Side-chain swaps in an antibody against a Bdellovibrionales protein

The target is an OB-fold nucleic acid binding domain-containing protein from unclassified Bdellovibrionales.

Target sequence: MKASKLNVVTGILSPISWNTNNEVVEYSVYTDKDEDILLKGKNLDSNFRFFKNQKVKVSGNFLSSSSDLRVFQASRIEKSDDTV

Starting antibody Fv, numbered sequentially along each chain: VH: QVQLVQSGAEVKKPGASVKVSCKASGYDSTIRRIHWVRQAPGQGLEWMGTINVDDDKANYAQKFQGRVSMTRDTSTSTVYMELSSLRYEDTAVYYCARRIRPSELPPGHYSFIRYFYWGQGTLVTVSS VL: QSVLTQPASVSGSPGQSITISCTGTSSDIRIYRFLSWYQQHPGKAPKLMIYEVNKRPSGVSSRFSGSKSGNTASLTISGLQAEDEADYYCFSAVFLYKIVFGGGTKLTVL

All structures and binding effects here are computed estimates, untested by experiment.

Round 1. Light-chain F34 in CDR-L1 rests against target I16 and W18. What does F34N do?

Result: Predicted affinity falls sharply. N34 only grazes W18, probably because a small polar amide cannot cover this hydrophobic patch as a ring does.

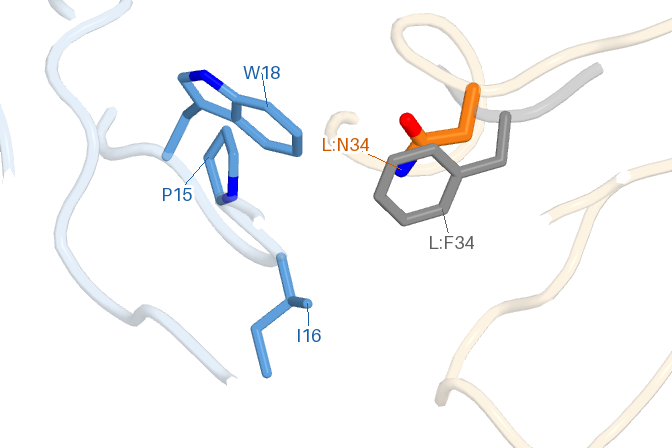
Light-chain F34N beside target P15, I16 and W18, with the old side chain gray, the new one orange and the target blue. The close-ups each come from a single predicted structure, whose polar contacts are dashed; only those that persist from model to model count as bonds in the text.

Round 2. Heavy-chain L105 has no steady contact, while Y110 lies against target I12, N53, Q54 and K55. Light-chain F95 meets target I16, D36 and L69, and L96 meets D34. What follows from heavy-chain L105F and Y110D with light-chain F95N and L96T?

Result: Predicted binding is much weaker, and the antibody cannot be placed reliably. Losing two aromatic side chains may matter, but no swap is isolated.

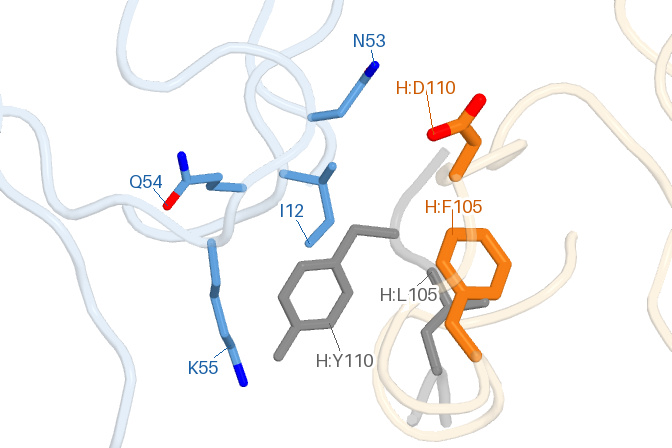
Heavy-chain Y110D and L105F, overlaid on the parent's pose, near target I12, N53, Q54 and K55.

Round 3. Heavy-chain P102 in CDR-H3 nestles against target I12, Y30, T31 and D32. How does P102L fare?

Result: Predicted binding is reduced. Leucine keeps the other contacts but loses Y30, and neighboring heavy-chain R101 and S103 let go of target D32. Proline's rigid ring probably holds the loop in a shape that fits here.

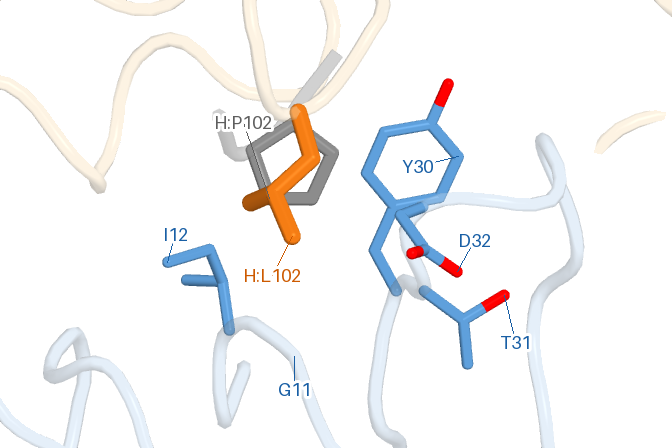
Heavy-chain P102L with target I12, Y30, T31 and D32.

Round 4. Heavy-chain I100 makes a backbone hydrogen bond to target Y30, L105 has no steady partner, and Y110 covers target I12 and N53 to K55. Light-chain R30 touches target I16. What happens with heavy-chain I100V, L105I and Y110L plus light-chain R30H?

Result: The variant scores far below the parent. Its position on the target is too uncertain for contacts to explain why.

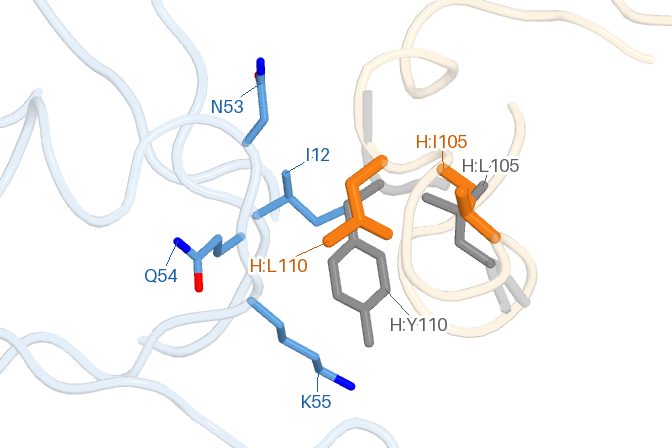
Heavy-chain Y110L and L105I near target I12, N53, Q54 and K55.

Round 5. Heavy-chain I31 in CDR-H1 makes no lasting contact with the target. What is the effect of I31N?

Result: Predicted affinity rises, and this design becomes the parent. N31 has no steady contact either. Elsewhere, heavy-chain R101 gains a salt bridge to target D34 and light-chain L96 reaches target Y30, while light-chain Y97 loses a hydrogen bond to target D68. The benefit seems indirect, perhaps from a shift in nearby loops.

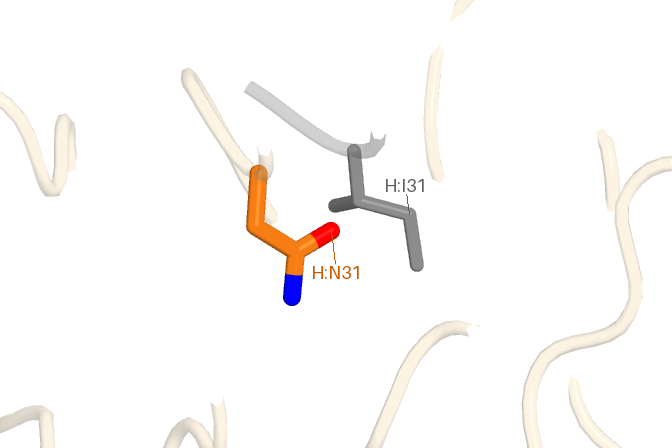
Heavy-chain I31N, with no target residue close enough to draw.

Round 6. Light-chain R33 in CDR-L1 leans on target W18 and hydrogen-bonds to N22. What does R33N do?

Result: Predicted binding is greatly reduced. N33 still touches W18, but the N22 bond disappears and light-chain F34 loses W18. Arginine's long arm and hydrogen-bonding tip seem needed to serve both partners.

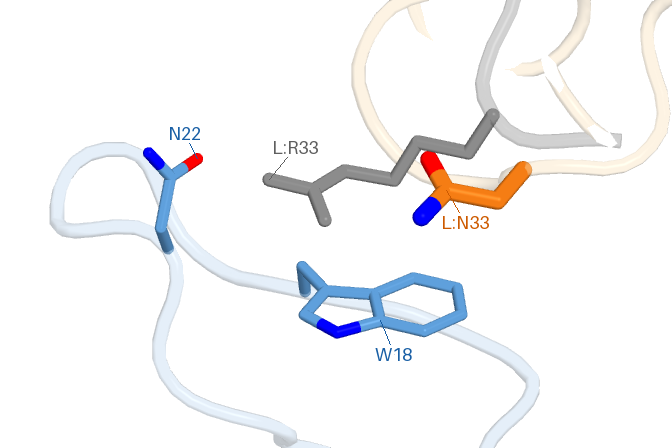
Light-chain R33N with target W18 and N22.

Round 7. Heavy-chain R32 touches target K33 and D34, N52 in CDR-H2 has no steady contact, and R101 forms a salt bridge with target D34. Light-chain L96 in CDR-L3 meets target Y30 and D34. How do heavy-chain R32H, N52R and R101S fare with light-chain L96D?

Result: Predicted binding is stronger, and all four swaps join I31N in the new parent. H32 keeps the old contacts, R52 forms a salt bridge with target E35, and S101 hydrogen-bonds to D34. D96 lies against E35 and D36, making backbone-mediated hydrogen bonds with D36 despite their like charges. Heavy-chain N59 also gains a hydrogen bond to target D68, and light-chain R30 a salt bridge to target E26. This polar network plausibly suits the acidic surface, though no single swap can take the credit.

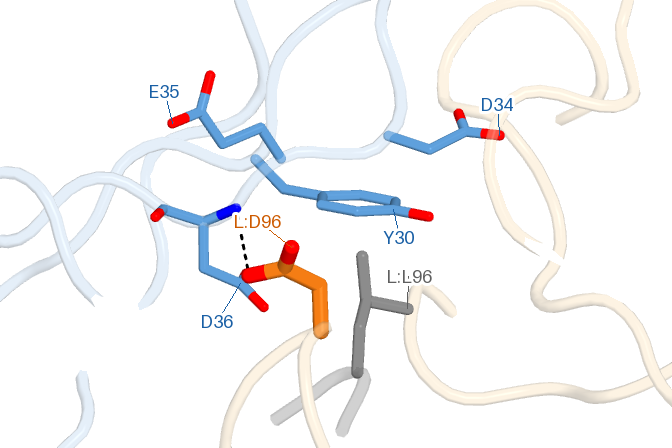
Light-chain L96D with target Y30, D34, E35 and D36.

Round 8. Heavy-chain I113 in CDR-H3 sits against target I12 and Y30. What comes of I113R?

Result: Predicted affinity drops steeply. R113 finds no steady partner, and heavy-chain S101 loses its bond to target D34. A long, charged side chain probably fits poorly where compact isoleucine meets two largely nonpolar residues.

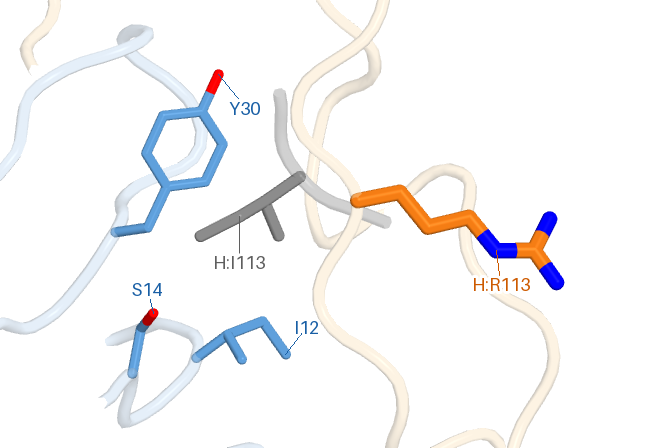
Heavy-chain I113R with target I12, S14 and Y30.

Round 9. Heavy-chain Y110 covers target I12 and N53 to K55. Light-chain R33 holds target W18 and N22, V94 grazes D36, and D96 engages E35 and D36. What do heavy-chain Y110L and light-chain R33H, V94P and D96P do together?

Result: Predicted binding is far weaker, and the antibody shifts on the target. L110 only brushes N53. H33 keeps W18 and bonds to the I16 backbone but loses N22. P94 has no steady contact, and P96 touches D34 instead. Proline lacks a backbone NH, which may help explain the lost bonding to D36.

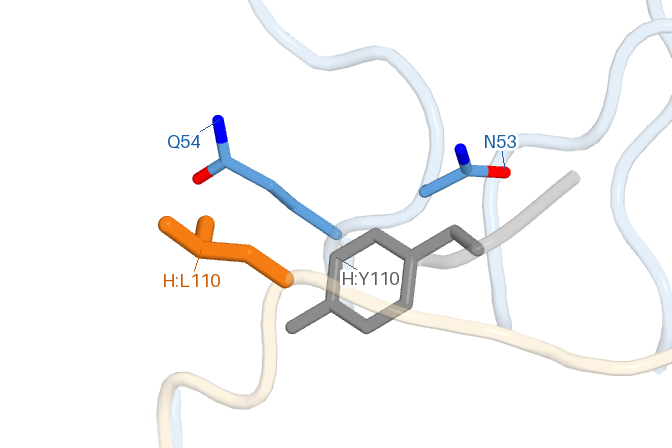
Heavy-chain Y110L near target N53 and Q54, with the parent overlaid on the new pose.

Round 10. Heavy-chain S101 bonds to target D34, and R114 skims S14 and I16. Light-chain F34 covers target I16 and W18, while Y97 meets D68 and L69. What about heavy-chain S101A and R114N with light-chain F34I and Y97D?

Result: The design scores well below the parent and binds in a shifted pose in the model. A101 trades the D34 bond for contact with Y30, I34 hardly reaches its partners, and N114 and D97 have none that last. Hydrophobicity alone may not suffice at light-chain 34, though the other swaps cloud that inference.

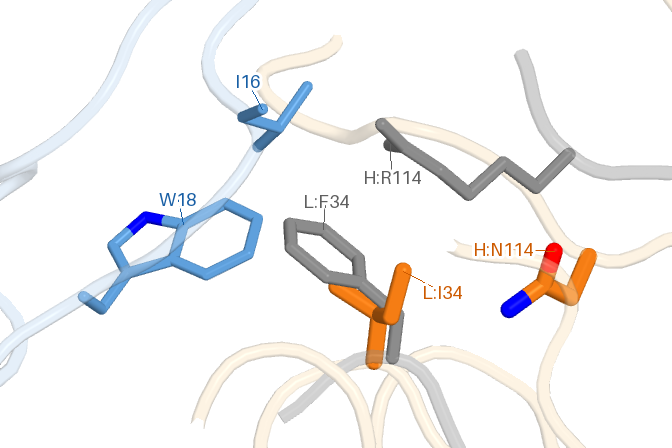
Light-chain F34I and heavy-chain R114N near target I16 and W18, with the parent overlaid on the new pose.

Round 11. Heavy-chain I100 bonds to target Y30, S101 bonds to D34, and I113 touches I12 and Y30. Light-chain D96 engages target E35 and D36. How do heavy-chain I100R, S101R and I113L fare with light-chain D96T?

Result: Predicted binding is heavily reduced. R100 loses its backbone bond, R101 moves to D32, L113 keeps only Y30, and T96 bonds to the D34 backbone. Heavy-chain R99 loses its salt bridge to target D36. Extra positive charge apparently cannot make up for a disturbed fit.

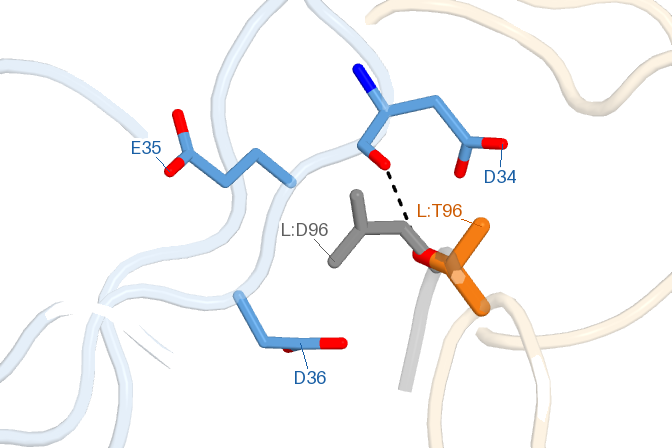
Light-chain D96T with target D34, E35 and D36.

Round 12. Heavy-chain N59 bonds to target D68, S101 bonds to D34, and I113 meets I12 and Y30. Light-chain R33 holds target W18 and N22. What follows from heavy-chain N59K, S101W and I113Y plus light-chain R33F?

Result: Predicted affinity falls a long way. K59 and Y113 make no steady contacts, W101 rests on D32, and F33 keeps W18 without the N22 bond. The bulkier side chains may fit poorly, but their effects cannot be separated.

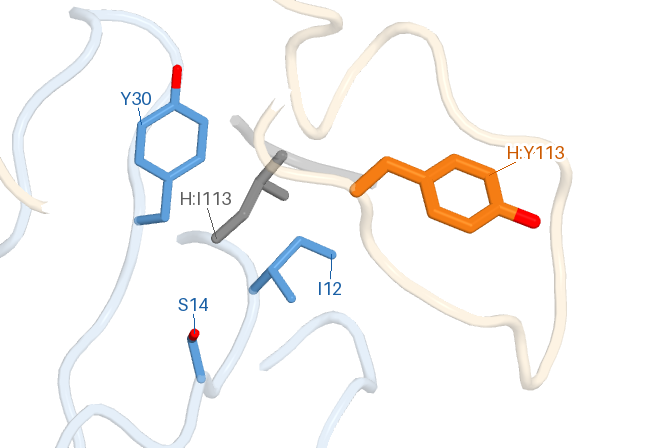
Heavy-chain I113Y with target I12, S14 and Y30.

Round 13. Heavy-chain N59 bonds to target D68, and Y110 spans I12 and N53 to K55. Light-chain R30 touches target I16 and S17 and pairs with E26, while F34 covers I16 and W18. What happens with heavy-chain N59K and Y110P plus light-chain R30K and F34K?

Result: Predicted binding is much weaker, with no dependable placement on the target. Removing the F34 ring, already costly alone, probably contributes.

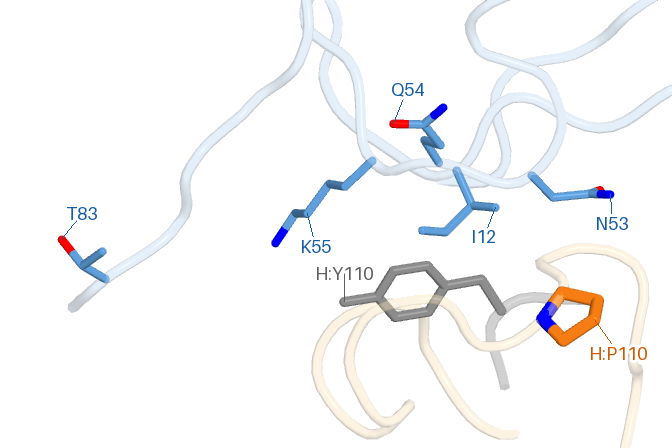
Heavy-chain Y110P near target I12, N53, Q54, K55 and T83.

Round 14. Heavy-chain Y110 in CDR-H3 lies across target I12, N53, Q54 and K55. What does Y110L do by itself?

Result: This variant scores far below the parent. Leucine retains only I12, suggesting that tyrosine's broad ring is needed to reach the polar stretch beside it. This swap may also account for part of the losses in rounds 4 and 9.

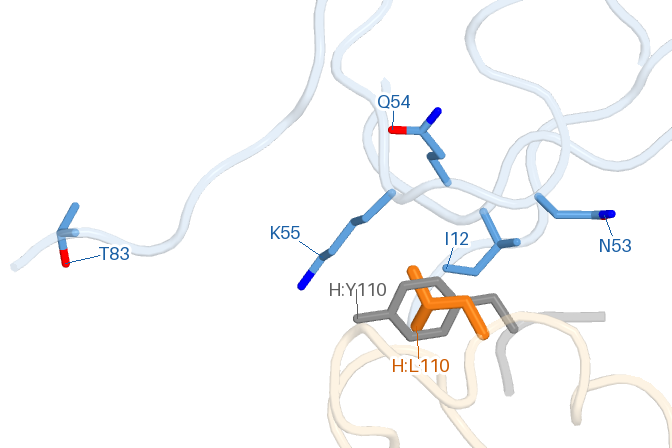
Heavy-chain Y110L with target I12, N53, Q54, K55 and T83.

Round 15. Light-chain F34 rests on target I16 and W18. How does F34Q compare?

Result: Predicted binding is sharply reduced. Q34 hydrogen-bonds to the backbone of target P15 but gives up both original contacts. The new bond seems a poor exchange for aromatic packing.

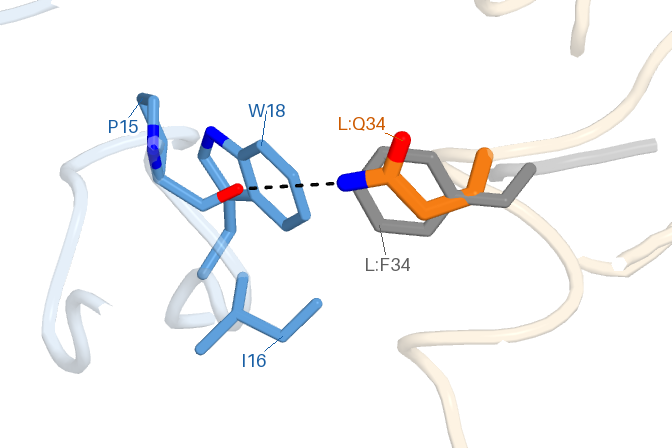
Light-chain F34Q with target P15, I16 and W18.

Round 16. Heavy-chain H32 touches target K33 and D34, N59 bonds to D68, and S111 grazes N53. Light-chain R30 meets target I16, S17 and E26. What do heavy-chain H32N, N59S and S111Y do with light-chain R30H?

Result: Predicted affinity falls markedly. N32 only brushes D34, Y111 still just grazes N53, and S59 and H30 have no steady contacts. The salt bridge from heavy-chain R52 to target E35 also goes. Several lost polar links probably share the blame.

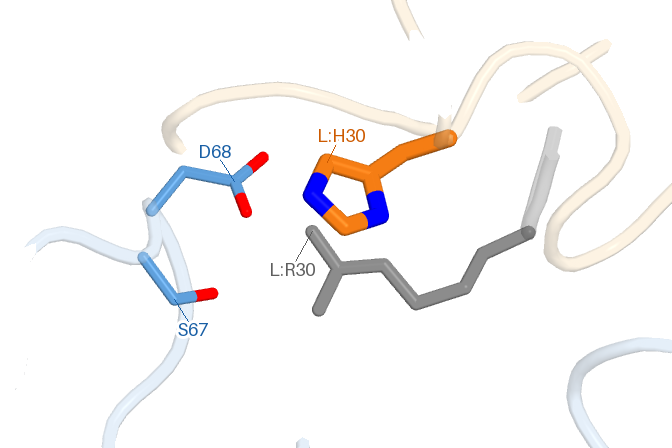
Light-chain R30H with target S67 and D68, the parent overlaid on the new pose.

The best design is the round 7 parent, carrying heavy-chain I31N, R32H, N52R and R101S and light-chain L96D. Its predicted binding is far stronger than the starting antibody's, and its modeled interface is moderately confident.

Final sequence: VH: QVQLVQSGAEVKKPGASVKVSCKASGYDSTNHRIHWVRQAPGQGLEWMGTIRVDDDKANYAQKFQGRVSMTRDTSTSTVYMELSSLRYEDTAVYYCARRISPSELPPGHYSFIRYFYWGQGTLVTVSS VL: QSVLTQPASVSGSPGQSITISCTGTSSDIRIYRFLSWYQQHPGKAPKLMIYEVNKRPSGVSSRFSGSKSGNTASLTISGLQAEDEADYYCFSAVFDYKIVFGGGTKLTVL

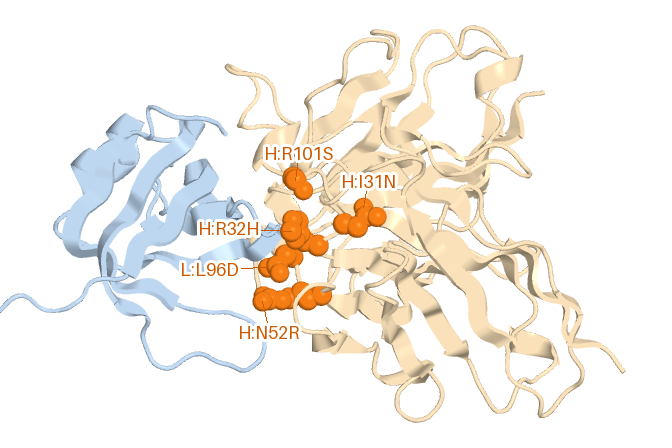
The final complex, with the target pale blue, the antibody pale orange and the changed side chains as orange spheres.

The predictions favor aromatic rings at light-chain 34, against target I16 and W18, and at heavy-chain 110, across target I12 and N53 to K55. Around target I12 and Y30 they favor compact nonpolar residues, heavy-chain P102 and I113. Light-chain 33 does best as arginine, reaching both W18 and N22. Away from direct contact, asparagine is preferred to isoleucine at heavy-chain 31.

With less certainty, since these positions were not tested singly, the target's acidic residues favor well-placed polar partners: heavy-chain S101 for D34, R52 for E35, R99 for D36, and K57 and N59 for D68, with light-chain R30 for E26 and D96 at the D36 backbone. The models argue against giving up the key rings, putting charge at heavy-chain 113, or adding positive residues merely because the surface is acidic.